Client: The target is a HIT domain-containing protein from Candidatus Saccharibacteria. The site is a mostly helical patch with some loop and strand, mixing charged and hydrophobic side chains. My binder is an antibody Fv.

Target sequence: MDTRRPNGIGKKYEKYAKNKKHEGEDYNFYDRAMLDNSVIEKFEHFVLVENLFPYQIWDGFEAEKHLLLIPKRFTDTISNFSPAEREEYFEILSKYEAQGFSIYARAAQNVRKTVKHQHTHLIIPNYNRRVHLLFNVTNKILWWRNFSK

Starting binder: VH: DVQLQESGPSLVKPSQTLSLTCSVTGDSITDYYWSWIRKFPGNRLEYMGYVASDGRTLYNPSLKSRISITRDTSKNQYYLDLNSVTTEDTATYYCANLALNYWGQGTLVTVSA VL: DIVLTQSPATLSVTPGNSVSLSCRASQSIGNRLHWYQQKSHESPRLLIKFASQRLSGIPSRFSGSGSGTDFTLSINSVETEDFGMYFCQQSIRMIPTFGGGTKLEIK

Consultant: Every effect here comes from comparing predicted interfaces, so structures and outcomes alike are computed, not measured. Binder residues are marked heavy or light and numbered sequentially along each chain, not by an antibody scheme. Each variant is compared with the baseline, the best design so far.

Client: Verdict on heavy Y33->N?

Consultant: Predicted neutral, so the baseline stands. Tyrosine hydrogen-bonds to target D31 and rests against target D31 and M34. Asparagine keeps only the bond. New contacts may compensate: heavy D31 gains a backbone hydrogen bond to target K42, and heavy R56 meets target N28.

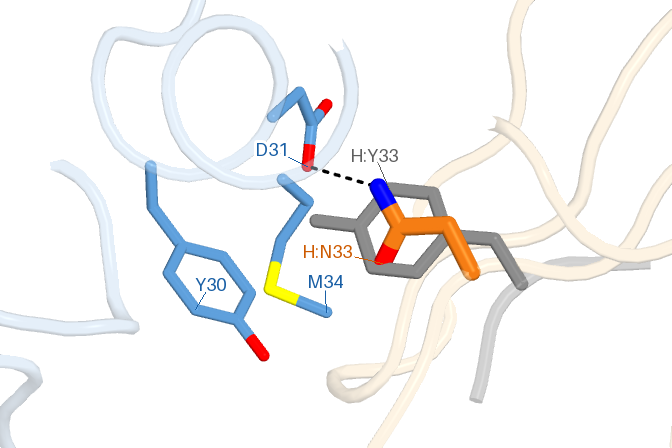
Heavy Y33->N, with the old side chain gray, the new one orange, and target Y30, D31 and M34 blue. These views use one predicted model apiece and draw its polar contacts as dashes; the text follows the consensus of the predictions, so the two can differ.

Client: If the binder carries heavy L98->Y, does binding get stronger?

Consultant: No, it is predicted to weaken. This CDR-H3 leucine lies against hydrophobic target M34 and L35. Tyrosine cannot be placed reliably, so a poor fit for its larger ring is only an inference.

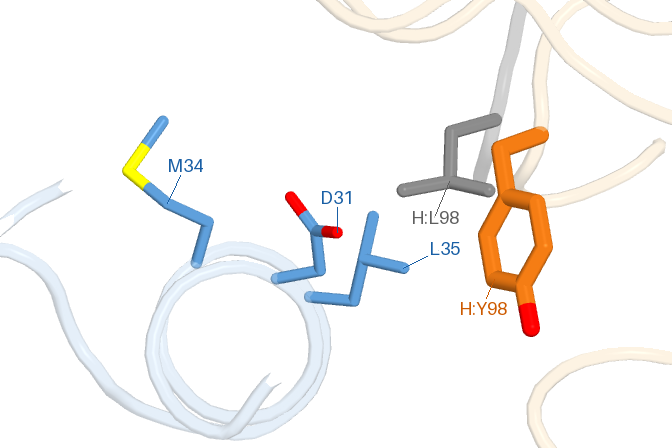
Heavy L98->Y beside target D31, M34 and L35.

Client: Would heavy D31->Y bind more weakly than the baseline, or more strongly?

Consultant: Far more weakly, by prediction. The CDR-H1 aspartate only grazes target K42, and the variant has no dependable modelled arrangement, so contacts don't explain the drop.

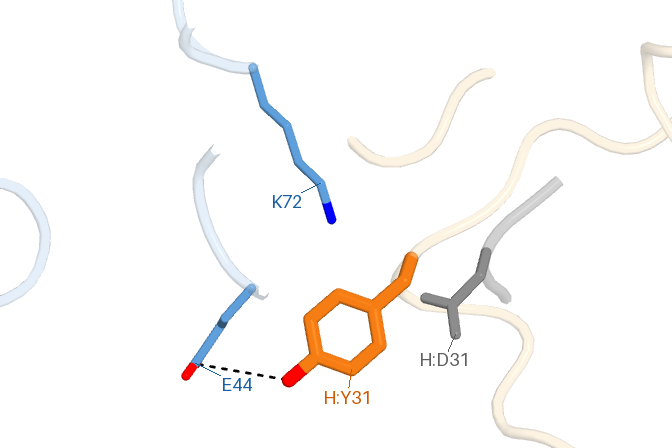
Heavy D31->Y with target E44 and K72.

Client: I'm thinking about heavy Y50->D. Worth it?

Consultant: Probably not; predicted binding falls sharply. This CDR-H2 tyrosine both hydrogen-bonds to and leans on target D31. The aspartate's placement is uncertain, but it plausibly gives up that packing and brings two negative charges together.

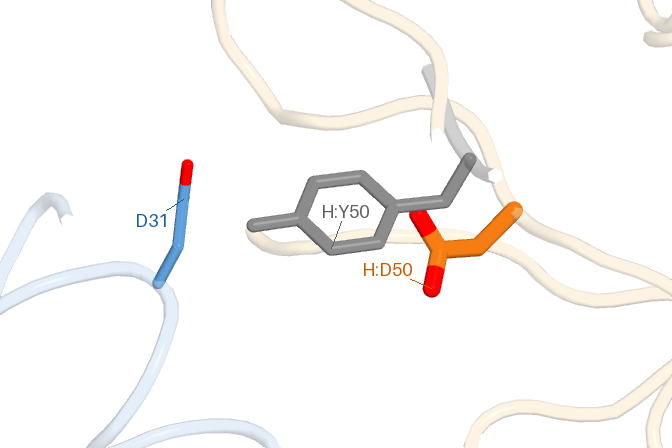
Heavy Y50->D beside target D31.

Client: How does light M94->W alter recognition of the target?

Consultant: Predicted recognition gets much worse. This CDR-L3 methionine nestles among target E23, D31, R32 and L35, with a backbone hydrogen bond to that glutamate. Tryptophan may be too bulky, though its position is unresolved.

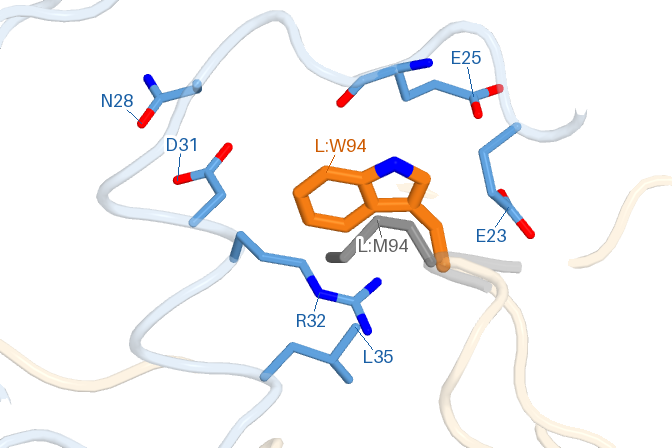
Light M94->W with target E23, D31, R32 and L35.

Client: Give me a call on light N31->Q with light S91->T: keep, cut, or indifferent?

Consultant: Keep; predicted binding improves, and both swaps enter the baseline. Light 31 has no lasting target contact either way. Light T91 retains serine's backbone hydrogen bond to target R32 and adds packing against target L35, plausibly through its extra methyl. Elsewhere, heavy D31 gains a backbone hydrogen bond to target K42, while light R32 bonds to target Y16 and presses against target R32. Neither swap is tried alone, so the credit belongs to the pair.

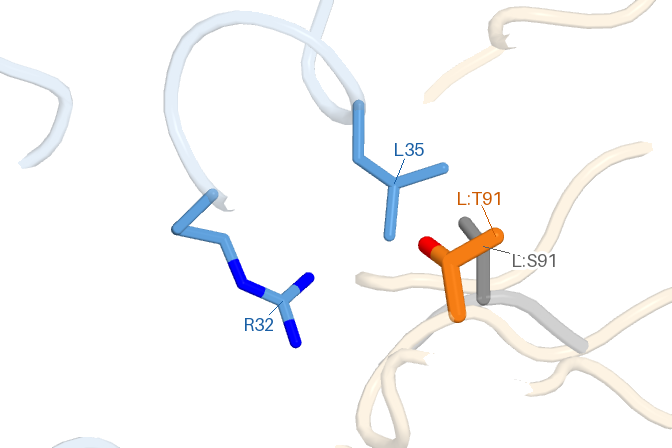
Light S91->T beside target R32 and L35.

Client: Verdict on heavy R56->Q?

Consultant: Detrimental, in the prediction. The CDR-H2 arginine forms a salt bridge with target D31, whereas neutral glutamine holds no consistent contact. Positive charge appears useful here.

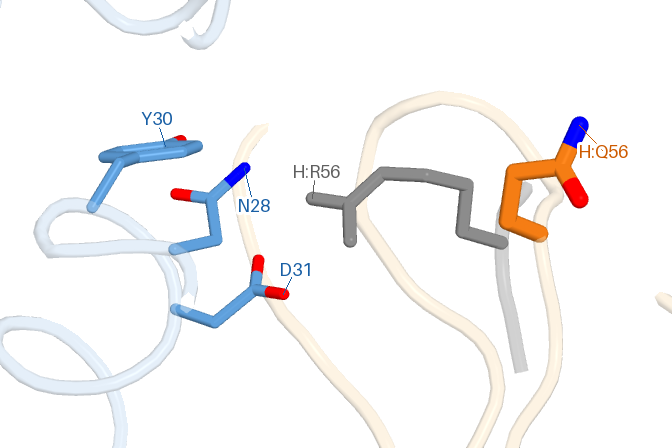
Heavy R56->Q with target N28, Y30 and D31.

Client: If the binder carries heavy D31->W, does binding strengthen?

Consultant: No, it is expected to weaken greatly. The aspartate now has its backbone hydrogen bond to target K42, while tryptophan yields no trustworthy geometry. Together with the tyrosine result, this suggests that large aromatics suit the position poorly.

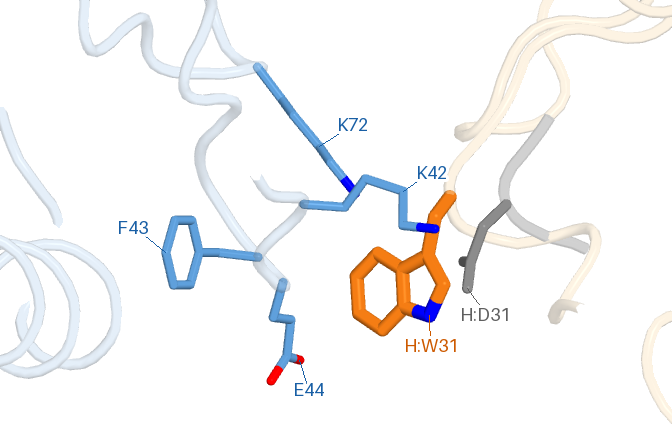
Heavy D31->W with target K42, F43, E44 and K72.

Client: Would the light M94->F variant be weaker than the baseline, or stronger?

Consultant: Probably neither; predicted binding is roughly equal, so methionine stays. Phenylalanine keeps the packing against target D31, R32 and L35 and also reaches target E23 and Y27, without evident benefit. A single ring seems to fit where tryptophan's fused rings may not.

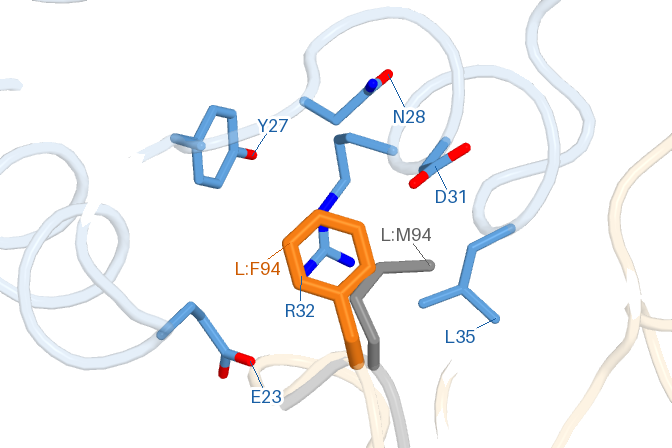
Light M94->F among target E23, Y27, D31, R32 and L35.

Client: Is light S28->N worth making?

Consultant: Not for binding; little change is expected. Both residues hydrogen-bond to target N19 through the CDR-L1 backbone, which probably makes the side chain secondary.

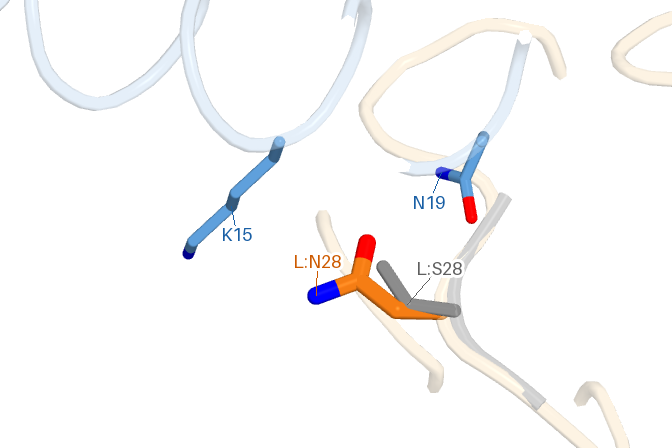
Light S28->N with target K15 and N19.

Client: How does light I92->L affect recognition?

Consultant: Modelled recognition is about the same, so isoleucine stays. Both isomers touch target N19 and make a backbone hydrogen bond to target R32. Light R32 loses its bond to target Y16, apparently at little cost.

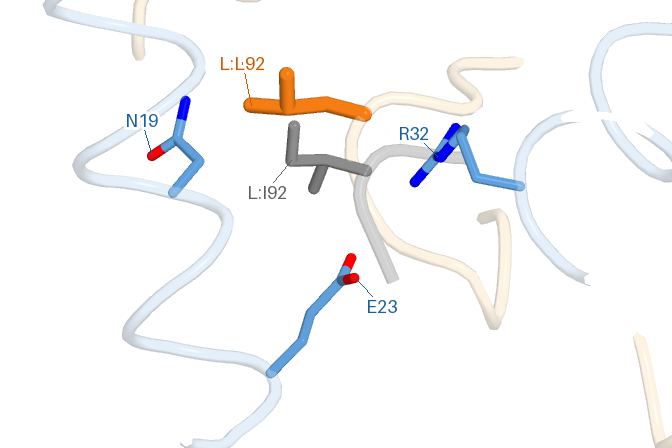
Light I92->L with target N19, E23 and R32.

Client: Your call on heavy L98->I: keep, cut, or indifferent?

Consultant: Keep; computed binding improves, making this the baseline. Isoleucine covers target M34 and L35, as leucine does. Elsewhere, light F50 gains packing against target L52, and light R93 a backbone hydrogen bond to target E23. Branching nearer the backbone may seat the interface better while avoiding tyrosine's bulk.

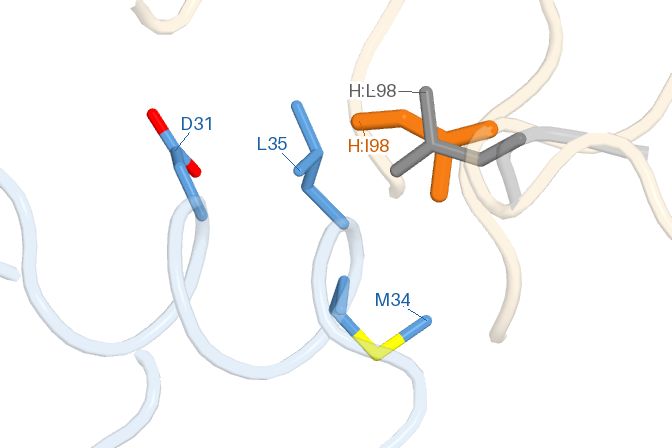
Heavy L98->I beside target D31, M34 and L35.

Client: Verdict on light F50->A?

Consultant: Predicted detrimental. The CDR-L2 ring lies against target D36 and L52, and alanine, presumably too short, holds neither. Light K49 gains a hydrogen bond to the backbone of target N37, but heavy S53 loses one to target Y30.

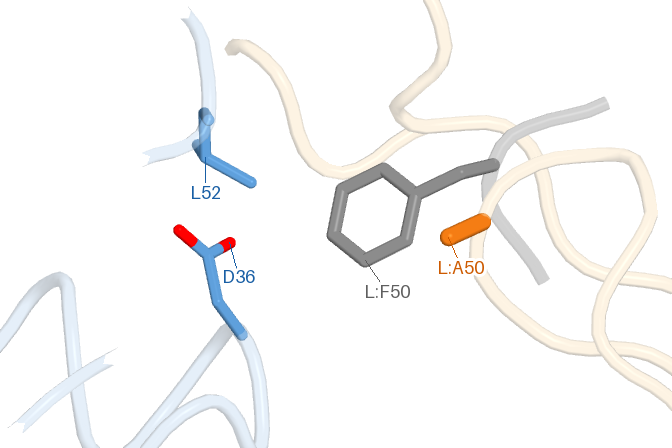
Light F50->A with target D36 and L52.

Client: With heavy S53->V and light F50->Y together, does binding get stronger?

Consultant: No, it weakens in the prediction. Heavy V53 trades serine's hydrogen bond to target Y30 for nonpolar contact. Light Y50 still rests on target D36 and adds hydrogen bonds to its side chain and backbone, but loses target L52. Either swap could be responsible, and extra hydrogen bonds evidently guarantee no gain.

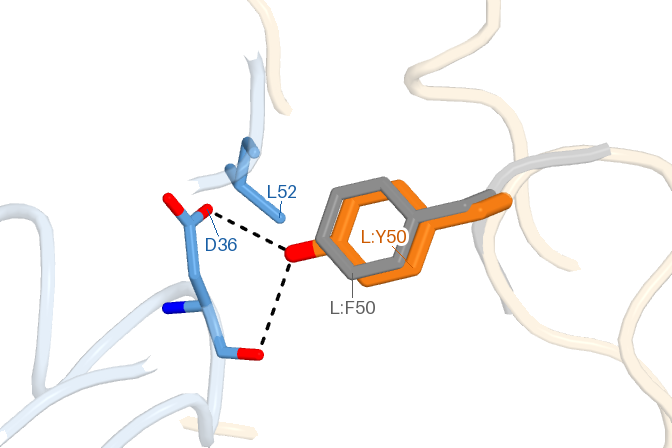
Light F50->Y with target D36 and L52.

Client: Would heavy Y33->H bind more weakly than the baseline, or more strongly?

Consultant: More strongly, by prediction, and it joins the baseline. Like tyrosine, histidine sits against target Y30, D31 and M34 and hydrogen-bonds to that aspartate. Heavy Y50 regains packing against target D31, while light R93 loses its backbone bond to target E23. A compact ring may give its neighbours room while keeping the packing that asparagine lacks, though the contacts don't settle this.

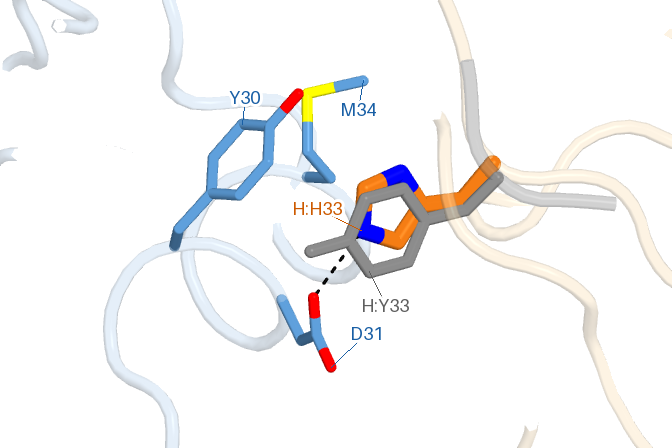
Heavy Y33->H beside target Y30, D31 and M34.

Client: I'm considering heavy D31->E. Worth it?

Consultant: Not for binding; no real change is expected, so aspartate stays. Glutamate keeps the backbone hydrogen bond to target K42 and adds a salt bridge to it. The cost of desolvating and ordering two flexible side chains may cancel the attraction.

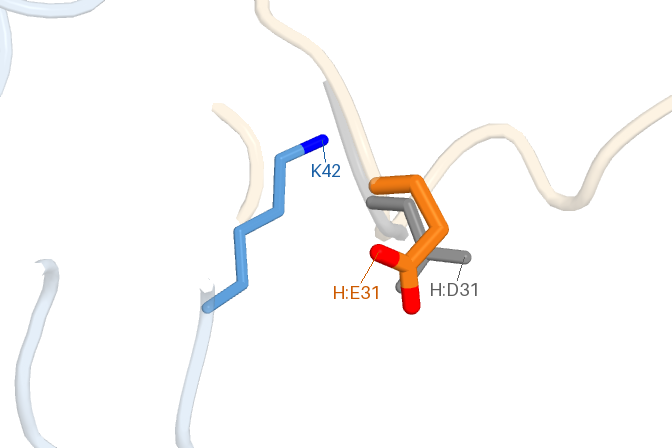
Heavy D31->E beside target K42.

Client: How do heavy A99->Q and light R93->Y together alter recognition?

Consultant: Predicted recognition worsens greatly. Heavy A99 touches target N37; glutamine instead meets target L35 and hydrogen-bonds to the backbones of target D31 and M34. Light R93 only brushes target E23 and R32, whereas tyrosine lies against target H22 and makes a backbone hydrogen bond to target R32. Meanwhile heavy Y50 loses both its bond and its packing with target D31, and heavy D31 loses its bond to target K42. The new contacts may displace better ones, but neither swap can be blamed alone.

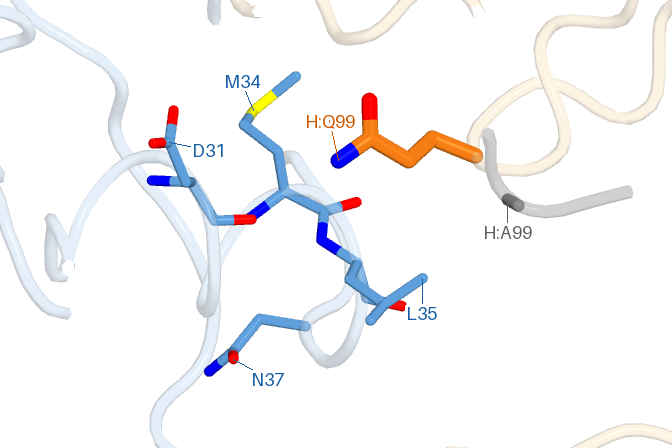
Heavy A99->Q with target D31, M34, L35 and N37.

Client: Which design comes out best overall?

Consultant: The one carrying heavy Y33->H and L98->I with light N31->Q and S91->T. It is predicted to bind far better than the start, with a confidently modelled interface.

Final sequence: VH: DVQLQESGPSLVKPSQTLSLTCSVTGDSITDYHWSWIRKFPGNRLEYMGYVASDGRTLYNPSLKSRISITRDTSKNQYYLDLNSVTTEDTATYYCANIALNYWGQGTLVTVSA VL: DIVLTQSPATLSVTPGNSVSLSCRASQSIGQRLHWYQQKSHESPRLLIKFASQRLSGIPSRFSGSGSGTDFTLSINSVETEDFGMYFCQQTIRMIPTFGGGTKLEIK

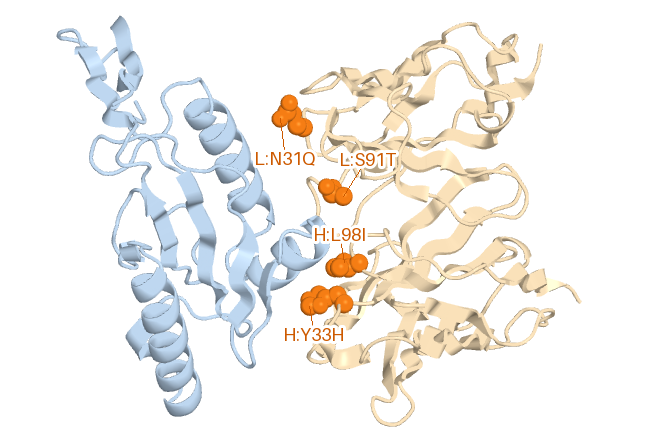
The whole final complex, with the target pale blue, the binder pale orange, and side chains that differ from the start as orange spheres.

Client: So what does this target want from a binder?

Consultant: The predictions favor surrounding target D31 with hydrogen-bonding rings at heavy 33 and 50, histidine and tyrosine respectively, and a positive charge at heavy 56. On the hydrophobic patch they favor compact, branched side chains: heavy I98 against target M34 and L35, and light T91, seen only alongside light Q31, against target L35.

They also favor phenylalanine at light 50, spanning target D36 and L52, and methionine or phenylalanine at light 94. Light 91 and 92 hold target R32 through their backbones, with isoleucine or leucine acceptable at 92. Light R32 forms a salt bridge with target D36, though no swap tests it. Heavy 31 does about equally well with either acidic residue.

The predictions argue against large aromatics at heavy 31, tyrosine at heavy 98, tryptophan at light 94, aspartate at heavy 50, glutamine at heavy 56 and alanine at light 50. They likewise disfavor heavy V53 paired with light Y50, and heavy Q99 paired with light Y93. Overall, they favor modest changes of shape that preserve the contacts around target D31, M34 and L35.